A binder for this site on the Suppressor of fused-like domain-containing protein from Acetobacteraceae has to handle two kinds of chemistry at once. Leucine, proline and phenylalanine side chains offer nonpolar surface, but they sit among lysines, glutamates and asparagines, which need either water or a polar partner.

Target sequence: MTKFLKSNLPFFLEKEFGEIRRSMKNSVNNKVQIVDYTKHDIQFISTLGLSNLTIFNKKKSEWFMEFDGELASENAASMMDYYVSMLIEKHIPFPKRGNFILFPDQEDHIWPNDNTCGIYFTLPAYRSEKFEINMEKIGILAIWIVPITNSDKDIIENNGWEYLEDYWDDNNTDLHNPFRK

Starting binder, a 94-residue minibinder: MSLVSFLLVFAGYLGTDDIDVDELEELVEDGLDAERLAELLRDAFGDDDDVVNFFRYYVFQKDVDDDEIEEIAETVADVLGEDEDEVLEILRSV

The predicted pose of the binder on its target:
Amino acid sequence: MTKFLKSNLPFFLEKEFGEIRRSMKNSVNNKVQIVDYTKHDIQFISTLGLSNLTIFNKKKSEWFMEFDGELASENAASMMDYYVSMLIEKHIPFPKRGNFILFPDQEDHIWPNDNTCGIYFTLPAYRSEKFEINMEKIGILAIWIVPITNSDKDIIENNGWEYLEDYWDDNNTDLHNPFRK
Amino acid sequence: MSLVSFLLVFAGYLGTDDIDVDELEELVEDGLDAERLAELLRDAFGDDDDVVNFFRYYVFQKDVDDDEIEEIAETVADVLGEDEDEVLEILRSV
């Protein structure tokens, strides 16, 4: 009776992100929640239940963001809700590492920093090995969503996403600062 | 209040919204009423494994001592009609 069932997912998220503080239901599918966690040094926002949807064939993922806790969590949760809704309604494809999506030109309030132009999808870089093993055991891909700057976008377009991630590592870019340039 | 918040999020993840918040708060505010809580969750969740997993969370979150874990396992197993040793093993797993 080992319990590496899908019902372990909220436990795995709490162990890694901190205690669940609150949630909201996704705007287009109320079986998906956007979850906010009690912050220590880093604040987390994640989906919960995106991996339960069968509309992505056998692909199962939960998305998360991590950032300095001085960020307005309301903006991060709203942004995640918007793009999760776009995924569910098939306006965007199931993301792969290295994909990015720009903010709509006409949408002013998605992110409070003008240098930020979109979101980028990648694998967890700062999460514990135990978290990644646990997520793999239940067959759920943890996708890290990183707000990117215009400079990041230019790097991706000119040099590719692998180069961008190397650049971030080489320069110790503070990916937890949602206002970075 | 993090226990109540977690249970509501957990129930939502499992696809049920049948949990009465006021009743839940009564069952945990003055100490755990494991029997009544197990009955409530059994009726709401429909899967014994999910009930036991919630009590695993409770044991972990409240840092429950070994004697109390054994009492919870006995109570939950009785409510669910499950084997006490199997429930106990799950409650002690992290």

Every structure and outcome here comes from computation, with nothing measured. The starting design meets the target mainly through helices 1 and 4. Each round makes substitutions in the incumbent, the best design so far, and is compared with it.

## Round 1: V94L

With V94L in place, the binder is predicted to roughly match the incumbent. The binder's C-terminal V94 only grazes target K15 and K130, whereas the longer leucine rests against target F11. The pose shifts: binder R56 and Y57 gain hydrogen bonds to target S7, but binder F6 leaves target P10 and F11, and binder Y13 stops packing against target N52. Gains and losses seem to cancel, and V94 stays.

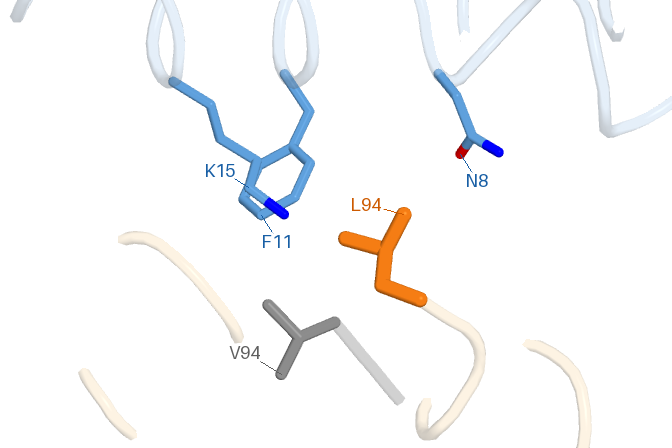
V94L near target N8, F11 and K15, with the old side chain gray, the new one orange and target residues blue. The close-ups each come from a single predicted structure, whose polar contacts are dashed; a bond that most other predictions lack is treated as absent in the text.

## Round 2: S5Y+G12S+Y13M

With S5Y+G12S+Y13M, affinity is expected to fall sharply. In binder helix 1, S5 and G12 merely brush the target. Y13, however, lies against target L9, P10, L48, G49 and N52, and hydrogen-bonds to the backbone of target K6. The variant has no reliable pose. Losing the ring is a plausible cause, though the substitutions cannot be separated.

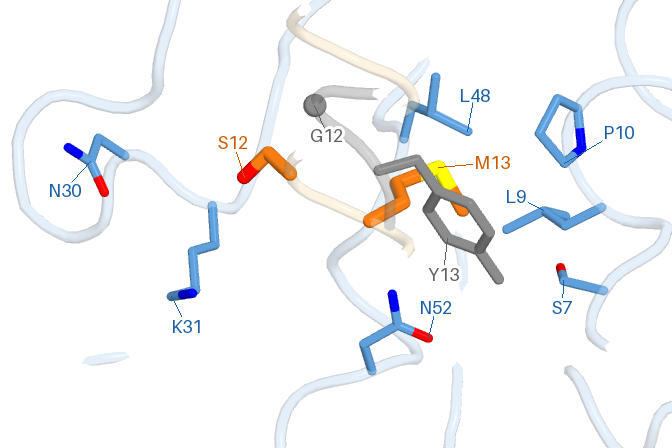
Y13M and G12S, with target residues including L9, P10, L48 and N52.

## Round 3: V9H+Y13S+D49R

As a result of V9H+Y13S+D49R, predicted affinity drops steeply. Binder V9 ordinarily covers target I20, and D49 in helix 4 forms a salt bridge with target K3. The variant cannot be placed with confidence. A more polar residue at position 9, a missing ring at 13 and a positive charge facing the target lysine could each contribute.

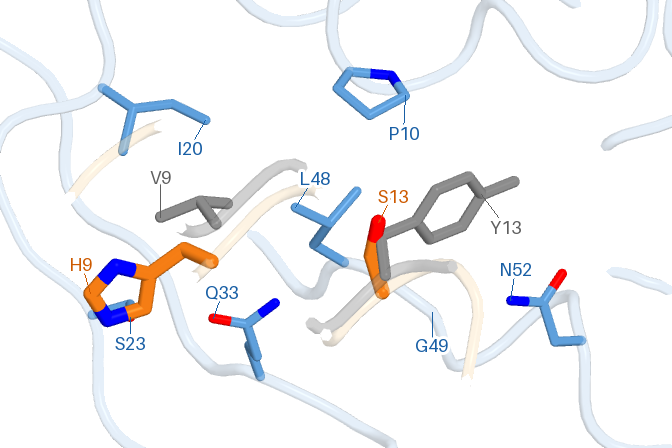
Y13S and V9H, with target residues including P10, I20, Q33 and L48.

## Round 4: Y13V

With Y13V in place, the binder is predicted to fall far short of the incumbent. This substitution alone is enough to leave the pose uncertain. Valine is nonpolar but short and branched, so it probably cannot span the target patch from L9 and P10 to L48 as tyrosine does.

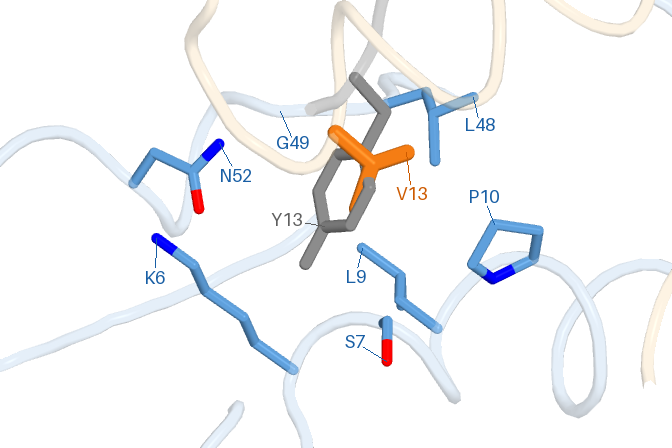
Y13V, with target residues including K6, L9, P10 and L48.

## Round 5: F6L+V9F+N53E

Under F6L+V9F+N53E, affinity is expected to decrease greatly. In the incumbent, F6 touches target P10, F11, E14 and I20, while N53 in helix 4 hydrogen-bonds to target S7 and lies against F11. No dependable pose emerges, even though binder Y13 is intact. Crowding at position 9 or a charge beside target F11 may be responsible, as may the smaller residue at position 6.

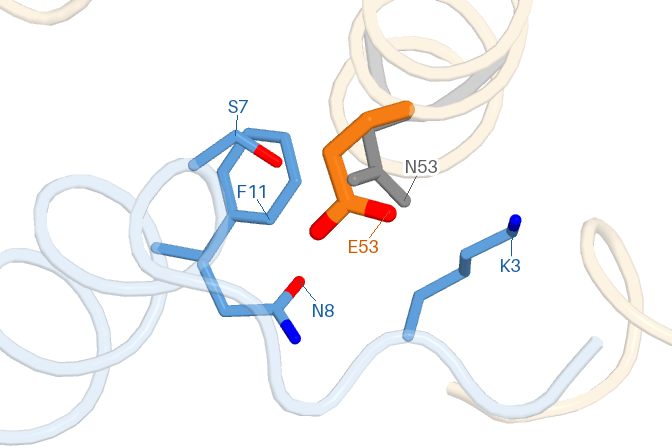
N53E near target K3, S7, N8 and F11, with the variant laid onto the earlier design's pose.

## Round 6: Y13D

As a result of Y13D, computed affinity falls heavily. The tyrosine's broad contact gives way to a short, charged side chain, and the binder has no settled placement. Aspartate is costly to strip of water, and the largely nonpolar target patch around L9 and L48 probably offers little in return.

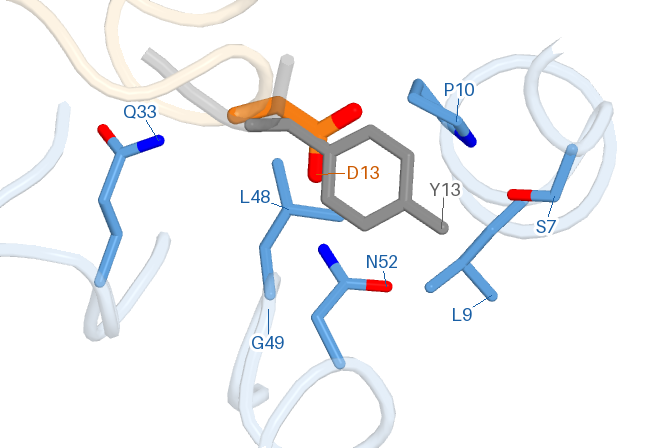
Y13D, with target residues including L9, P10, L48 and G49.

## Round 7: Y13L+E86L+I90E

With Y13L+E86L+I90E in place, the binder is predicted to underperform the incumbent by a wide margin. Binder E86 and I90, in helix 6, have no lasting target contact beforehand, and the variant's pose is unresolved. Leucine may be a poor replacement for a flat ring, but the other substitutions could also disturb the binder's fold.

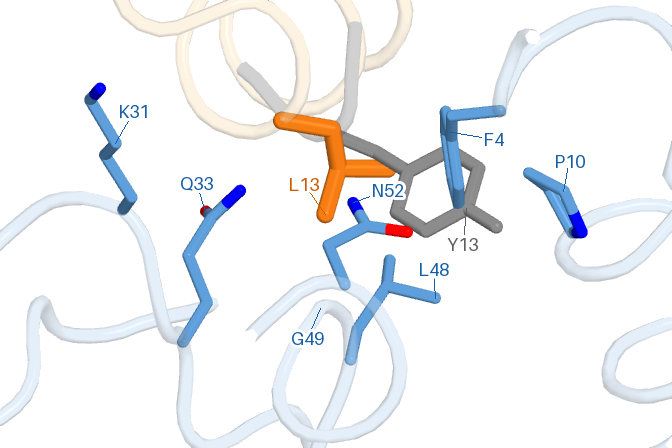
Y13L, with target residues including P10, L48, G49 and N52.

## Round 8: G12V+Y13N+V94E

Given G12V+Y13N+V94E, affinity is expected to decrease. Binder G12 and V94 are marginal to the interface, so exchanging the ring of Y13 for a small amide is the likeliest cause. The decline is milder than in the earlier replacements of Y13, but without a trustworthy pose the contacts cannot say why.

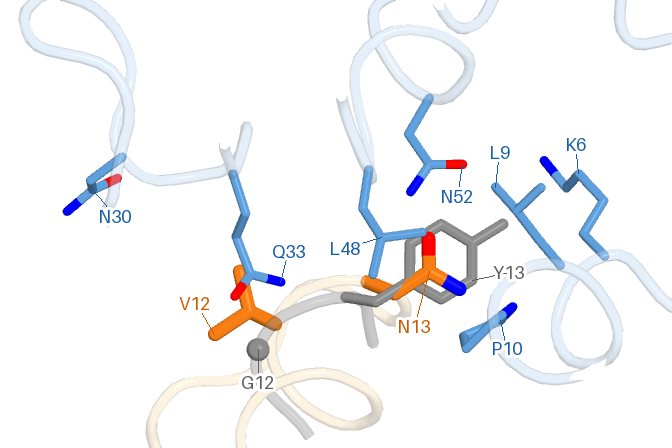
Y13N and G12V, with target residues including L9, P10, Q33 and L48.

## Round 9: V9N+Y13V+I90V

As a result of V9N+Y13V+I90V, modelled affinity is much lower. The binder again lacks a clear docking position, as it does with Y13V alone. Neither a polar asparagine facing target I20 nor a smaller side chain in binder helix 6 rescues it, and their separate effects are unknown.

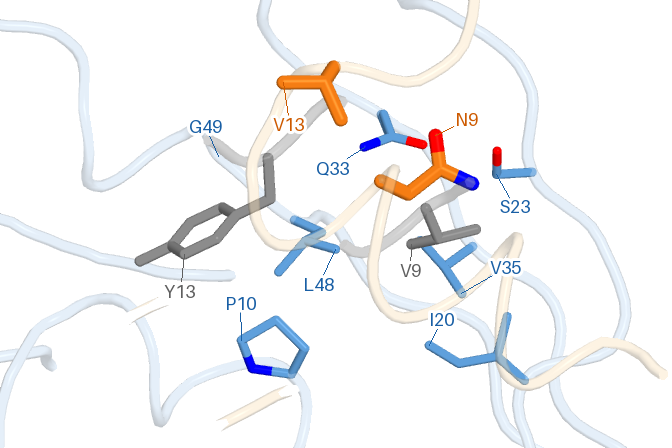
Y13V and V9N near target P10, I20, Q33 and L48, with the variant laid onto the earlier design's pose.

## Round 10: F10I+Y13I+I90E

With F10I+Y13I+I90E in place, the binder is predicted to trail the incumbent badly. Binder F10 sits a helical turn from Y13 and covers target S7, P10 and F11. Both rings become branched aliphatic side chains, helix 6 gains a charge, and no convincing pose remains. Isoleucine probably cannot reproduce the broad aromatic face of helix 1.

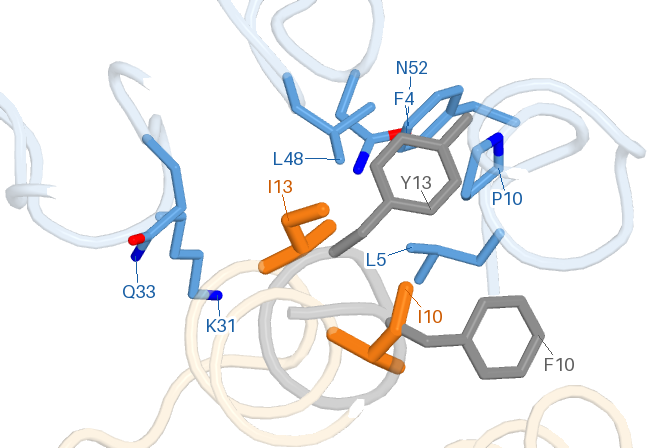
Y13I and F10I, with target residues including P10, Q33, L48 and N52.

## Round 11: F6W+F10E+D49F

Under F6W+F10E+D49F, affinity is expected to plunge. The binder gains bulk at position 6, puts a carboxylate where F10 meets target P10 and F11, and gives up the acid that pairs with target K3. Any of these could explain the lack of a reliable pose. The starting design remains the incumbent.

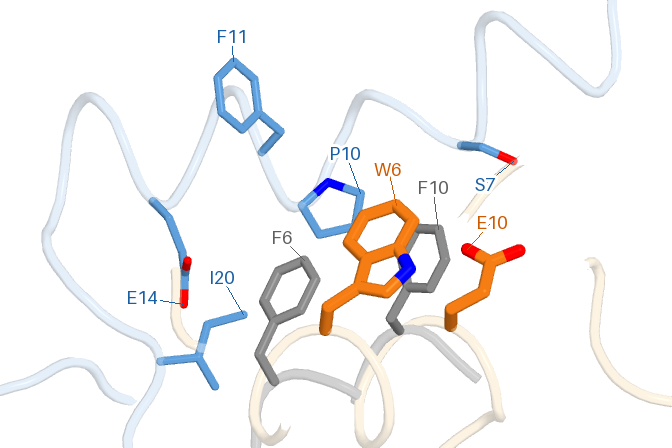
F6W and F10E, with target S7, P10, F11, E14 and I20.

## Round 12: Y57I

As a result of Y57I, predicted affinity decreases. Y57, in binder helix 4, lies against target F11 and E14 and hydrogen-bonds to the latter, whereas isoleucine only skims target N8. Binder F60 picks up target F11 as binder F6 and N53 lose it, and binder Q61 moves its hydrogen bond from target E19 to E14. This rearrangement apparently fails to replace the tyrosine's ring and hydroxyl.

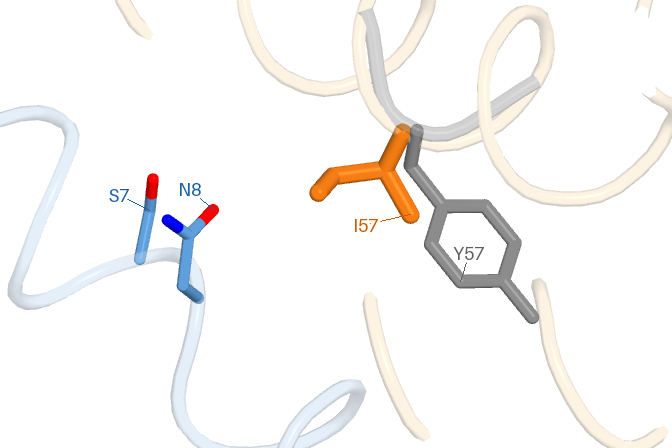
Y57I near target S7 and N8, with the old binder laid onto the new pose.

## Round 13: Q61K

With Q61K in place, the binder is predicted to outbind the incumbent by a large margin. Q61, in binder helix 4, hydrogen-bonds to target E19, while the lysine forms a salt bridge with target E14. A positive charge probably suits this acidic stretch better than a neutral amide.

Elsewhere, binder M1 reaches target R22, and binder R56 gains contacts with target S7 and F11. Binder F6 withdraws from target P10, F11 and E14. Q61K is carried forward in the new incumbent.

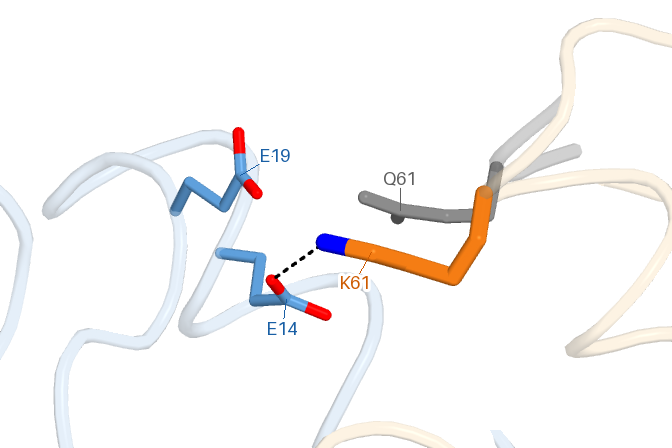
Q61K near target E14 and E19, with the old binder laid onto the new pose.

## Round 14: F6Q+Y13F+L40M

Given F6Q+Y13F+L40M, affinity is expected to increase. Binder F6 by now rests only against target I20, and glutamine instead hydrogen-bonds to that residue's backbone and to target E19. Binder F13 gives up the hydrogen bond to target K6 but keeps the tyrosine's packing, and its backbone bonds to target N52. This suggests that the ring matters more than the hydroxyl.

M40, in binder helix 3, has no persistent target contact, like the leucine before it. Binder V9 and Y57 gain packing against target I20 and E14, respectively. No substitution can be credited alone, and all three join Q61K in the incumbent.

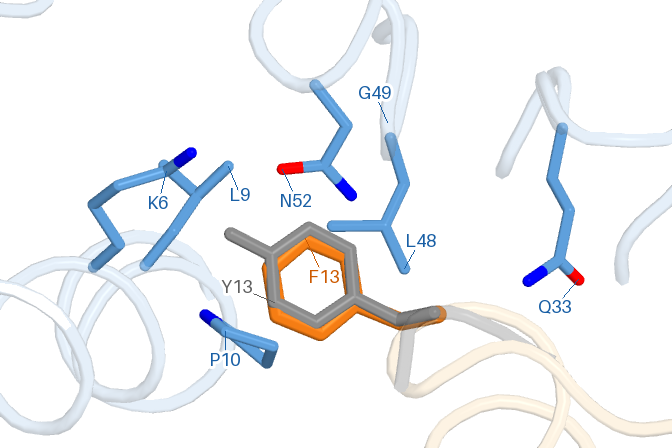
Y13F, with target residues including K6, L9, P10, L48 and N52.

## Round 15: F13H+D47Q+R56G

As a result of F13H+D47Q+R56G, computed affinity decreases sharply. Binder H13 still meets target L9, P10 and L48 and hydrogen-bonds to S7, but loses G49 and N52. Glycine removes binder R56's hydrogen bond to target N8 and most of its contact with F11, and may loosen helix 4. Binder loop position 47 has no stable target contact either way.

New contacts from binder V52 and E82 to target F4, and an E82 salt bridge to target K3, evidently do not compensate. The loss could stem from position 13, position 56 or both, and the incumbent stands.

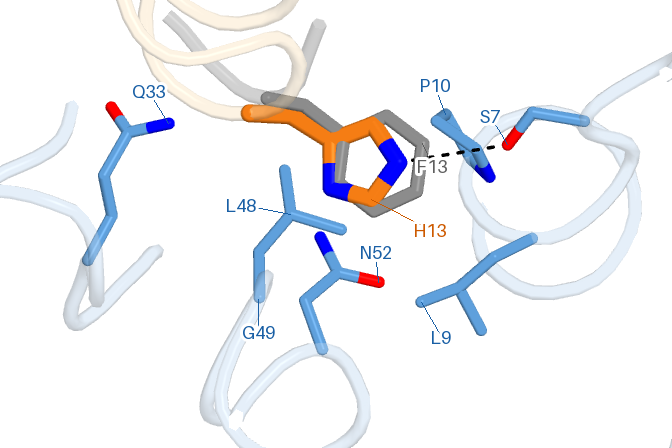
F13H, with target residues including S7, L9, P10 and L48.

## The resulting design

The best design overall is that of round 14, carrying F6Q+Y13F+L40M+Q61K. It has a confidently modelled interface and is predicted to bind far better than the start.

Final sequence: MSLVSQLLVFAGFLGTDDIDVDELEELVEDGLDAERLAEMLRDAFGDDDDVVNFFRYYVFKKDVDDDEIEEIAETVADVLGEDEDEVLEILRSV

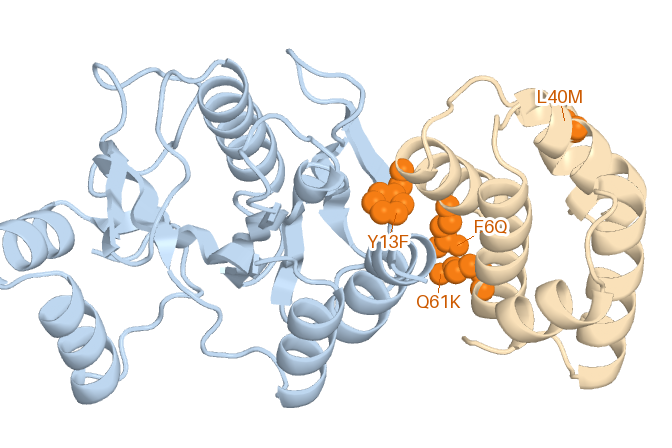
The whole final complex, with the target pale blue, the binder pale orange and side chains that differ from the start as orange spheres.

## What the target wants

In binder helix 1, the predictions favor a six-membered aromatic ring at position 13, phenylalanine or tyrosine, against target L9, P10, L48, G49 and N52. Binder V9 and F10 extend the nonpolar face over target I20, P10 and F11, although neither is tested alone. At the polar edges, binder Q6 supplies hydrogen bonds and binder D17 pairs with target K25.

In helix 4, they favor tyrosine at 57 and lysine at 61, which is the clearest single gain and pairs with both target E14 and E19 in the final model. Binder R56 and F60 help cover target F11. The predictions argue against small, aliphatic or charged residues at 13 and against isoleucine at 57. On the weaker evidence of combined substitutions, they also discourage histidine at 13, polar or bulky residues at 9, and removing the ring at 10 or the arginine at 56.